# Reading a Helical Binder Against a Mycobacterial PE Domain

The target is a PE domain-containing protein from Mycobacterium sp. MFM001; the sequence shown may be only one domain of it.

Target sequence: MAISTGQVSVGTTPTKLFTSGPAPISRALVYSSVAAFIGGSAVTSTTGLPIPATTLVEVPLTGAEDDAVYAVVGSGTATVSYFFVA

The binder is a 68-residue minibinder, and this is the starting design.

Starting binder sequence: SLEKERELERLEDEAFADIKREATGERDRRLAAEGPSEKVGRELAPMVGAKMQEKAPKYEAKMAAVMQ

Structure prediction before any mutation:
Amino acid sequence: MAISTGQVSVGTTPTKLFTSGPAPISRALVYSSVAAFIGGSAVTSTTGLPIPATTLVEVPLTGAEDDAVYAVVGSGTATVSYFFVA
Amino acid sequence: SLEKERELERLEDEAFADIKREATGERDRRLAAEGPSEKVGRELAPMVGAKMQEKAPKYEAKMAAVMQ
């Protein structure tokens, strides 16, 4: 049992935030400096789950093993922080 | 065991609530003092990340104790 946490610089191209690893996870906390959008590797600012700027969001995950979570912003860059238990 | 799984879930909930409370509190203080802006968002992000990193060892130790 371990905690995974980090910060990722996210631009207008989908950027990997984290991978669930071999064990599934059910949820993660995500925080972005500016509005961002979360999804899979093809995420866009129109298809992703919105993460409003400066709002800590608990994101439910499917629990599928080895899933990667990506983020993107509409313009510029964001600093995105994540925290989950795996 | 089921008891250990339930305790680990409570610790996860506790950690999430702790981080949510501190991040929301700091955001609310900054917005009251300075109003919303991209500058405030960019300054808050390192603080929230630092809180996540600061709190992780505490909750990992608690979870490890449950598993023993």

Every structure here is a computed model, and every verdict on binding comes from computational scoring of those modelled interfaces, not from an experiment.

In the starting model, two binder helices lie against the target's strands and neighbouring loops. On helix 1, Phe16 packs on target residues Arg27, Ala28, Leu29, Glu58 and Phe83, and Ile19 packs on Leu29 and Phe83. Glu12 and Asp13 form salt bridges with target Arg27, while Lys20 pairs with target Glu58. On helix 2, Ala45 and Val48 pack on target Tyr31, Met52 covers Ser81, Tyr82 and Phe83, and Met63 rests on Met1 and Val85. Both chains have an Arg27, so watch which one is meant.

Each mutant below is built on the incumbent, the best design so far. Try to answer each problem before reading its solution.

## Asp13Asn

Problem: Asp13Asn, on helix 1: keep or toss, binding-wise?

Solution: Either. Predicted binding is about the same, and the incumbent stays. Asp13 forms a salt bridge with target Arg27; Asn13 replaces it with a hydrogen bond to the same residue. The polar link that remains may be enough to compensate for the lost charge.

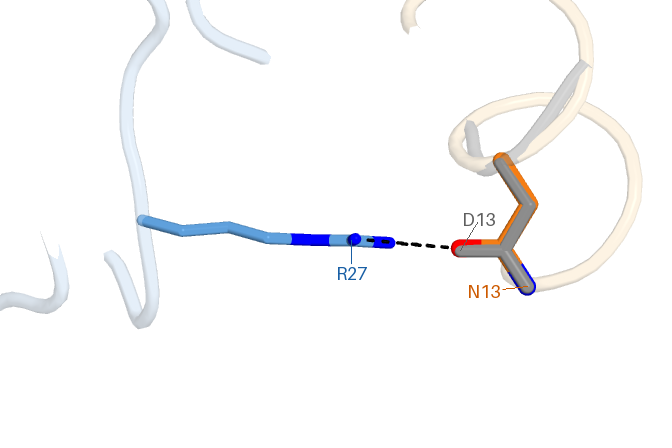
Asp13Asn beside target Arg27, with the old side chain in gray, the new one in orange and the target residue in blue. Here and below, any dashes link polar atoms that lie close in one sampled model; a bond that most other predictions lack is treated as absent in the text.

## Phe16Met and Lys20Tyr

Problem: State whether Phe16Met and Lys20Tyr, made together on helix 1, are favourable or unfavourable for binding.

Solution: Unfavourable; the model ranks this mutant worse, and the incumbent stays. Met16 still packs on target Arg27 and Leu29 but loses Ala28, Glu58 and Phe83. Tyr20 keeps Leu56 but gives up Leu29 and the salt bridge with Glu58. Nearby, binder Ala23 also loses Leu56. The shrunken contact surface probably matters, though the pair can't tell us which mutation costs more.

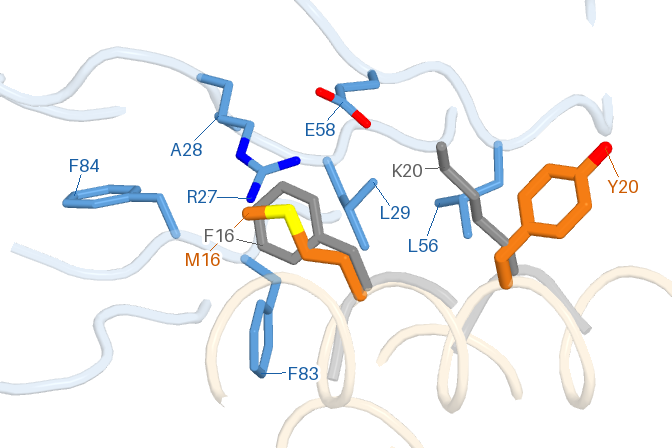
Phe16Met and Lys20Tyr, with target residues Arg27, Ala28, Leu29, Leu56, Glu58, Phe83 and Phe84.

## Asp13Thr

Problem: What is Asp13Thr likely to do to binding?

Solution: Likely nothing, by the model's ranking, so the incumbent stays. Thr13, like Asn13 before it, swaps the salt bridge with target Arg27 for a hydrogen bond. Two uncharged replacements now give the same answer, which suggests that a polar group is sufficient here and a negative charge is not essential.

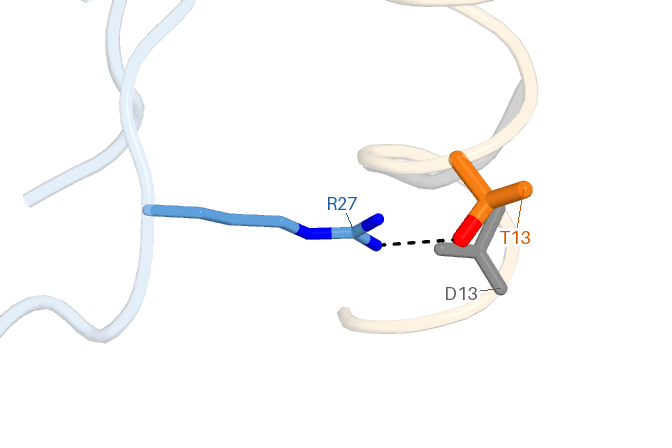
Asp13Thr beside target Arg27.

## Lys20Gln and Gly41Ala

Problem: Does the mutant carrying Lys20Gln on helix 1 and Gly41Ala on helix 2 lose affinity for the target?

Solution: No, it is predicted to gain affinity, and it becomes the incumbent with both mutations. Lys20 packs on target Leu29 and Leu56 and pairs with Glu58. Gln20 drops the salt bridge and the Leu29 contact, keeps Leu56, and adds a side-chain hydrogen bond to that residue's backbone. Residue 41 only grazes Ser33 and Thr54 before and after. Alanine generally favours helix more than glycine does, which may help, but the two contributions are not separated.

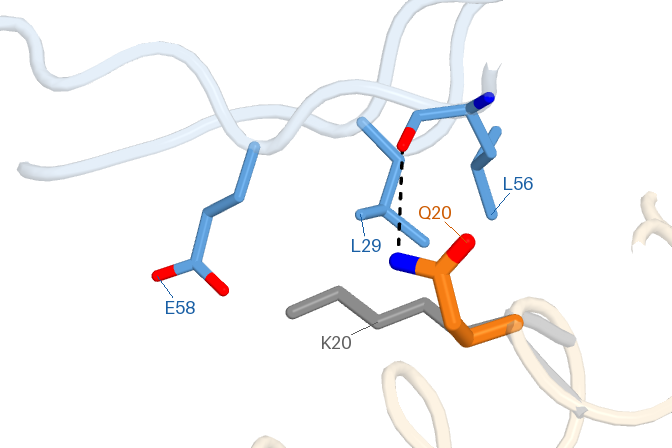
Lys20Gln, with target residues Leu29, Leu56 and Glu58.

## Ala41Leu

Problem: Suppose someone swapped in Ala41Leu on helix 2. Would that be an upgrade for binding?

Solution: No, more of a wash in the predictions; the incumbent keeps Ala41. Leu41 packs properly on target Thr54, where Ala41 makes only slight contact. Around it, binder Pro46 gains a backbone hydrogen bond to Gln7 and packing on Thr79, while Ala45 loses its own backbone bond to Gln7 and Glu60 loses Ala2. These gains and losses may simply offset one another.

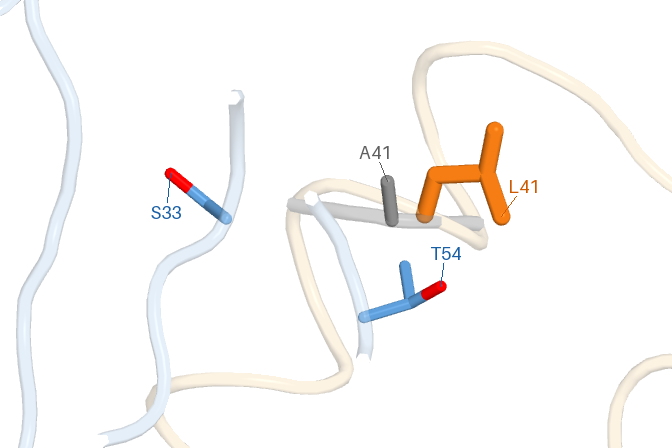
Ala41Leu, with target residues Ser33 and Thr54.

## Arg42Asp

Problem: Say whether Arg42Asp, on helix 2, hurts or helps the binder's binding to the target.

Solution: Neither, according to the model, and the incumbent stays. The side chain of Arg42 hydrogen-bonds to the backbone of target Thr77, in a loop. Asp42 loses that bond and just brushes Ser33. Even a reversal of charge leaves the ranking level, so this hydrogen bond probably contributes little.

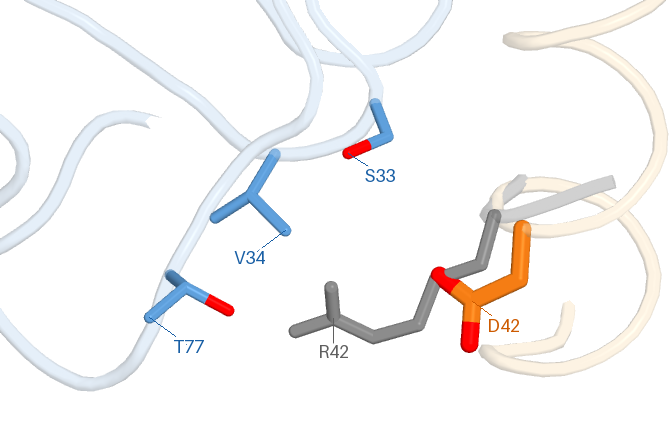
Arg42Asp, with target residues Ser33, Val34 and Thr77.

## Met63Pro

Problem: Met63Pro, far along helix 2: keep or toss, binding-wise?

Solution: Toss; predicted binding worsens by a large margin, and the incumbent stays. Met63 packs on target Met1 and Val85, and Pro63 keeps only Met1. Contacts also vanish at a distance: Ile19 and Gln20 each lose a link to Leu56, and Ala45 loses its backbone bond to Gln7. One gain, Leu11 on Met1, does not make up for this. Proline tends to disrupt helices, a likely reason for such widespread change.

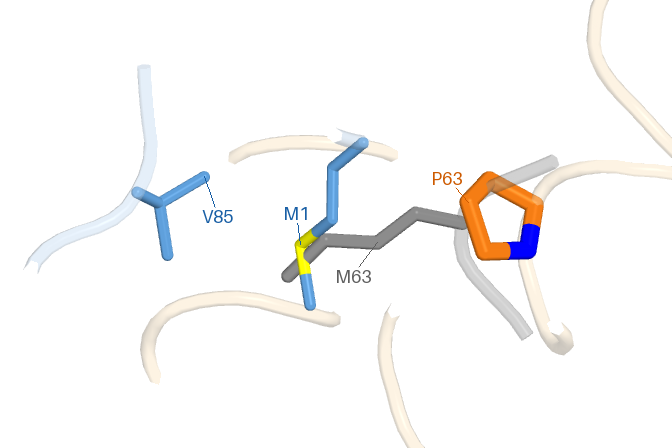
Met63Pro, with target residues Met1 and Val85.

## Val48Trp

Problem: State whether Val48Trp, on helix 2, is favourable or unfavourable for binding.

Solution: Unfavourable, and strongly so in the predictions; the incumbent stays. Trp48 still packs on target Tyr31 and even adds Leu56. Elsewhere, though, Ala15 loses Phe83, Ile19 loses Leu56, and Ala45 loses its backbone bond to Gln7, despite some new contacts from Gln20 and Ala41. Tryptophan is far bulkier than valine, so it may gain its own contact by disturbing its neighbours'.

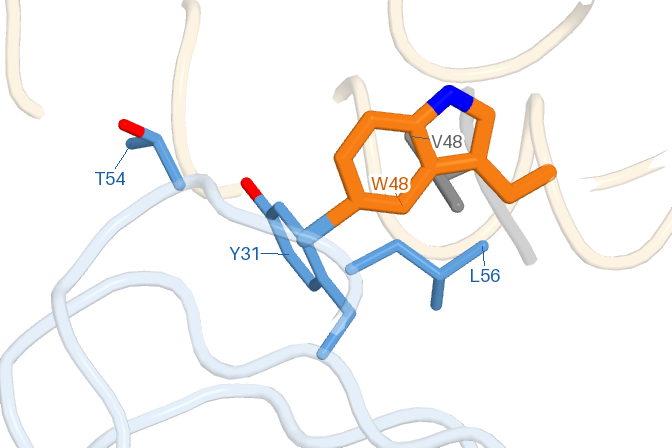
Val48Trp, with target residues Tyr31, Thr54 and Leu56.

## Pro46Asp

Problem: What is Pro46Asp, on helix 2, likely to do to binding?

Solution: Likely enhance it; the mutant ranks better in the model and becomes the incumbent, now carrying Asp46. The direct contacts scarcely change: Pro46 lies near target Gln7, and Asp46 lies near Gln7 and Thr79, with only light contact in either case. They don't fully explain the gain. A polar side chain beside two polar target residues is one plausible contribution.

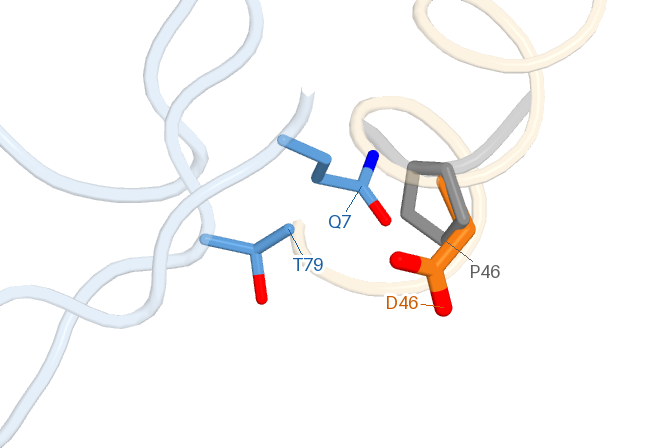
Pro46Asp, with target residues Gln7 and Thr79.

## Thr24Asn

Problem: Does the Thr24Asn mutant, changed on helix 1, lose affinity for the target?

Solution: No, affinity is predicted to hold steady, and the incumbent stays. Neither Thr24 nor Asn24 makes a lasting contact with the target. Exchanging one uncharged polar residue for another away from the interface gives the model little to reward or penalise.

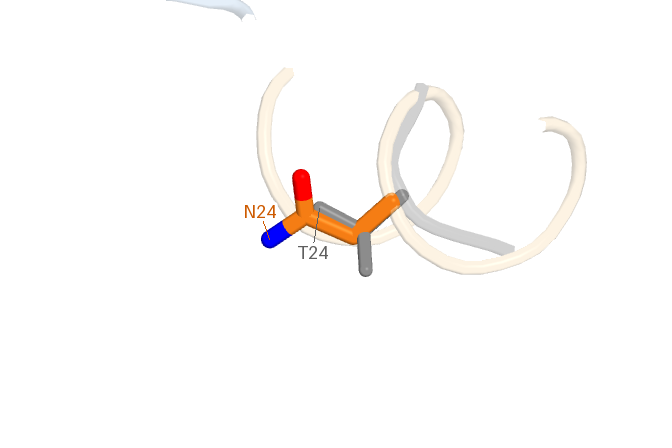
Thr24Asn, where no target residue is close enough to be drawn.

## Glu60Tyr

Problem: Suppose someone swapped in Glu60Tyr on helix 2. Would that be an upgrade for binding?

Solution: No, the predicted effect is a wash, and the incumbent stays. Glu60 packs on target Ile3 and hydrogen-bonds to its backbone; Tyr60 leaves both behind and packs on Met1. Met63 picks up Ile3 and Leu44 picks up Tyr31, whereas Leu8 loses Met1 and Ala56 loses Ile3. The aromatic ring seems to trade one set of contacts for another of similar worth.

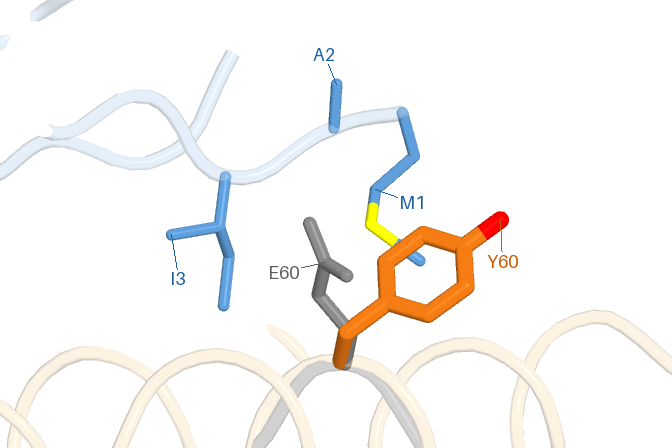
Glu60Tyr, with target residues Met1, Ala2 and Ile3.

## Arg27Ile

Problem: Say whether Arg27Ile, on the binder's helix 1, hurts or helps its binding to the target.

Solution: It helps, in the model's ranking, and Ile27 joins the incumbent. Binder Arg27 packs on target Thr54 and hydrogen-bonds to its backbone. Ile27 packs on Tyr31 instead. Leu44 now packs on Tyr31 too, Ala41 gains a backbone hydrogen bond to it, and Arg42 bonds to Thr79. In exchange, Ile19 and Ala23 lose Leu56, and Ala45 loses Ser33. A compact hydrophobic side chain probably suits the face of Tyr31 better than a long charged one.

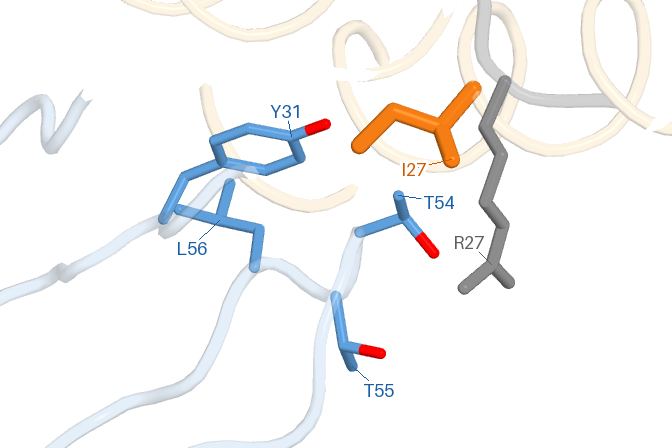
Arg27Ile on the binder, with target residues Tyr31, Thr54, Thr55 and Leu56.

## Ile19Gly and Ile27Met

Problem: Ile19Gly and Ile27Met, both on helix 1: keep or toss, binding-wise?

Solution: Toss; predicted binding is far worse, and the incumbent stays. Ile19 packs on target Leu29 and Phe83, while Gly19 has no steady contact at all. Met27 keeps Tyr31 and adds Thr55. Meanwhile Glu12 loses its packing and salt bridge with target Arg27, and Ala15 loses Phe83. Removing a hydrophobic side chain at 19 is a likely contributor, but the two mutations are not tested apart.

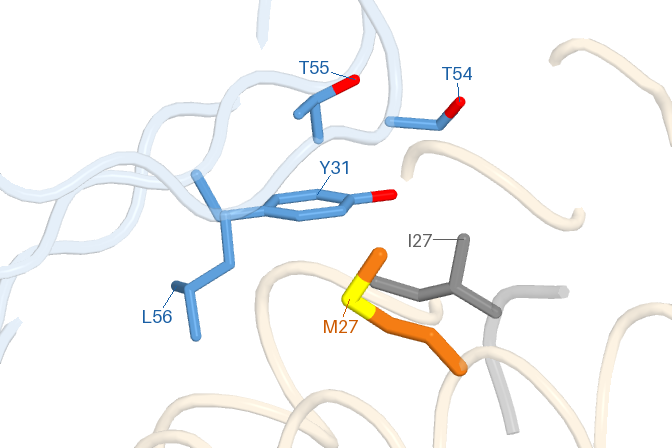
Ile27Met, with target residues Tyr31, Thr54, Thr55 and Leu56.

## Arg42Lys

Problem: State whether Arg42Lys, on helix 2, is favourable or unfavourable for binding.

Solution: Neither; it looks neutral in the predictions, and the incumbent stays. In this incumbent, Arg42 hydrogen-bonds to target Thr77, to that residue's backbone and to Thr79. Lys42 keeps only a bond to Thr77. As with Asp42 earlier, losing hydrogen bonds here leaves the ranking level, so they are probably worth little.

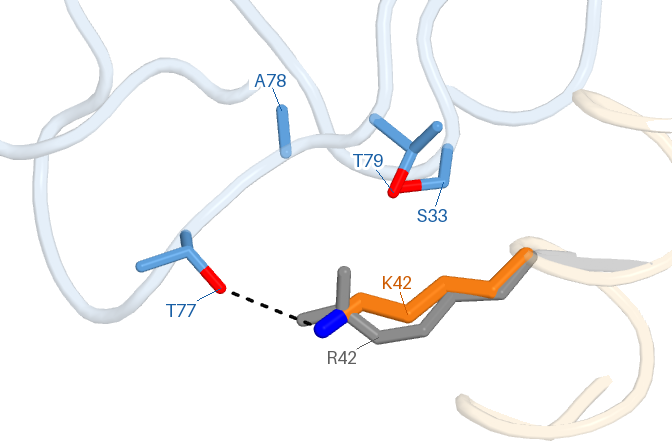
Arg42Lys, with target residues Ser33, Thr77, Ala78 and Thr79.

## Ala41Asn

Problem: What is Ala41Asn, on helix 2, likely to do to binding?

Solution: Likely nothing, as the model sees it, and the incumbent stays. Asn41 retains the backbone hydrogen bond to target Tyr31 and the packing on Ser33, then adds a side-chain bond to Ser33's backbone and packing on Thr54. However, Arg42 loses its bonds to Thr77, and Leu44 loses Tyr31. The new polar contacts may be offset by those losses.

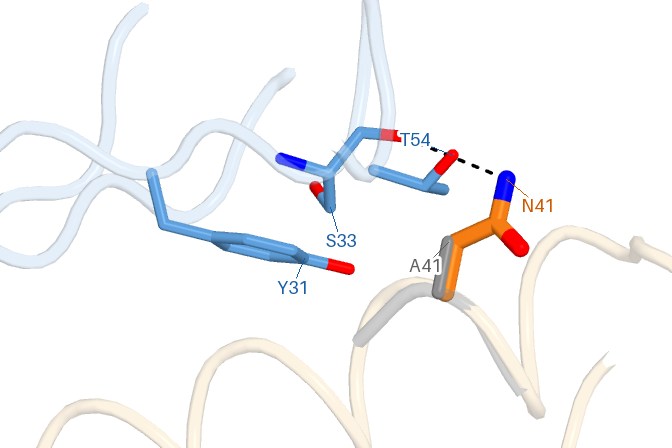
Ala41Asn, with target residues Tyr31, Ser33 and Thr54.

## Ile27Phe

Problem: Does the Ile27Phe mutant, changed on helix 1, lose affinity for the target?

Solution: Yes, a loss of affinity is predicted, and the incumbent stays. Phe27 packs on target Tyr31, as Ile27 does, and adds Leu56, yet Met52 loses Leu29. Phenylalanine is hydrophobic too, so the larger ring may be what fits poorly here.

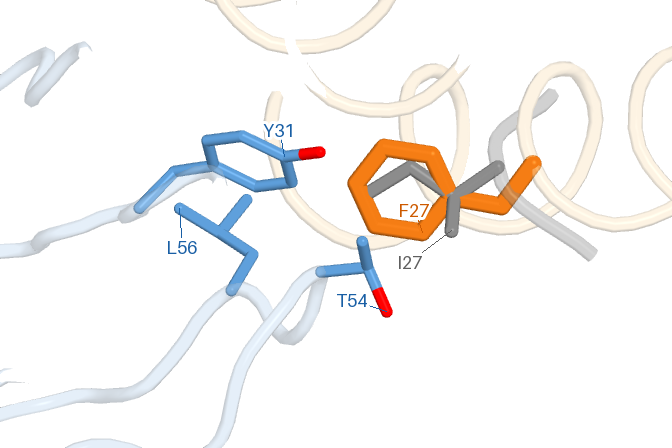
Ile27Phe, with target residues Tyr31, Thr54 and Leu56.

## The final design

The last incumbent is the overall best: the starting design plus Lys20Gln, Gly41Ala, Pro46Asp and Arg27Ile. It is predicted to bind far better than the start, with a confidently modelled interface. Whether it binds in reality is unknown.

Final binder sequence: SLEKERELERLEDEAFADIQREATGEIDRRLAAEGPSEKVARELADMVGAKMQEKAPKYEAKMAAVMQ

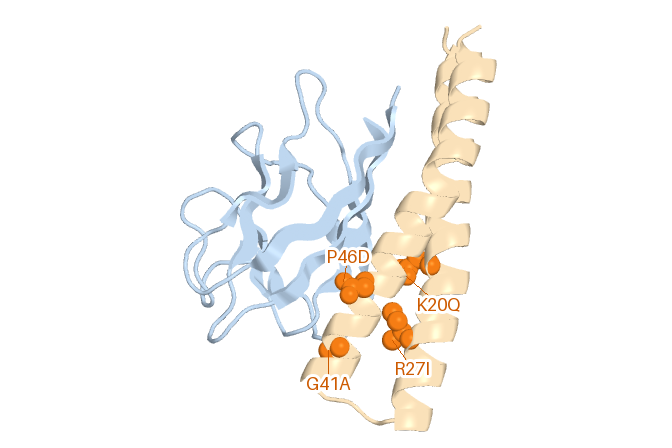
The whole final complex, with the target in pale blue, the binder in pale orange and the side chains that differ from the start as orange spheres.

## What this target wants from a binder

The predictions favor a hydrophobic core on helix 1. Phe16 and Ile19 cover target Leu29 and Phe83, and both are best kept large and hydrophobic, although each was changed only alongside another mutation. At 27, compact Ile is preferred to Arg or the bulkier Phe against target Tyr31; Met remains unresolved because it came with Ile19Gly.

On helix 2, Val48 should stay modest in size beside Tyr31, since Trp is strongly disfavoured. Met63 packs on Met1 and Val85, and proline should be avoided there. Met52 also carries hydrophobic contact, but it is never varied.

Polar positions are more forgiving. At 13, facing target Arg27, Asp, Asn and Thr rank alike. At 42, so do Arg, Lys and Asp, and at 60, Glu and Tyr. Asp46 is favoured over Pro, for reasons the contacts only partly show. Gln20 and Ala41 arrive together in a better design, so their shares stay unknown, though Leu or Asn at 41 adds nothing further.

The broader lesson is to judge a mutation by the whole interface: a side chain can gain a contact of its own while its neighbours lose theirs.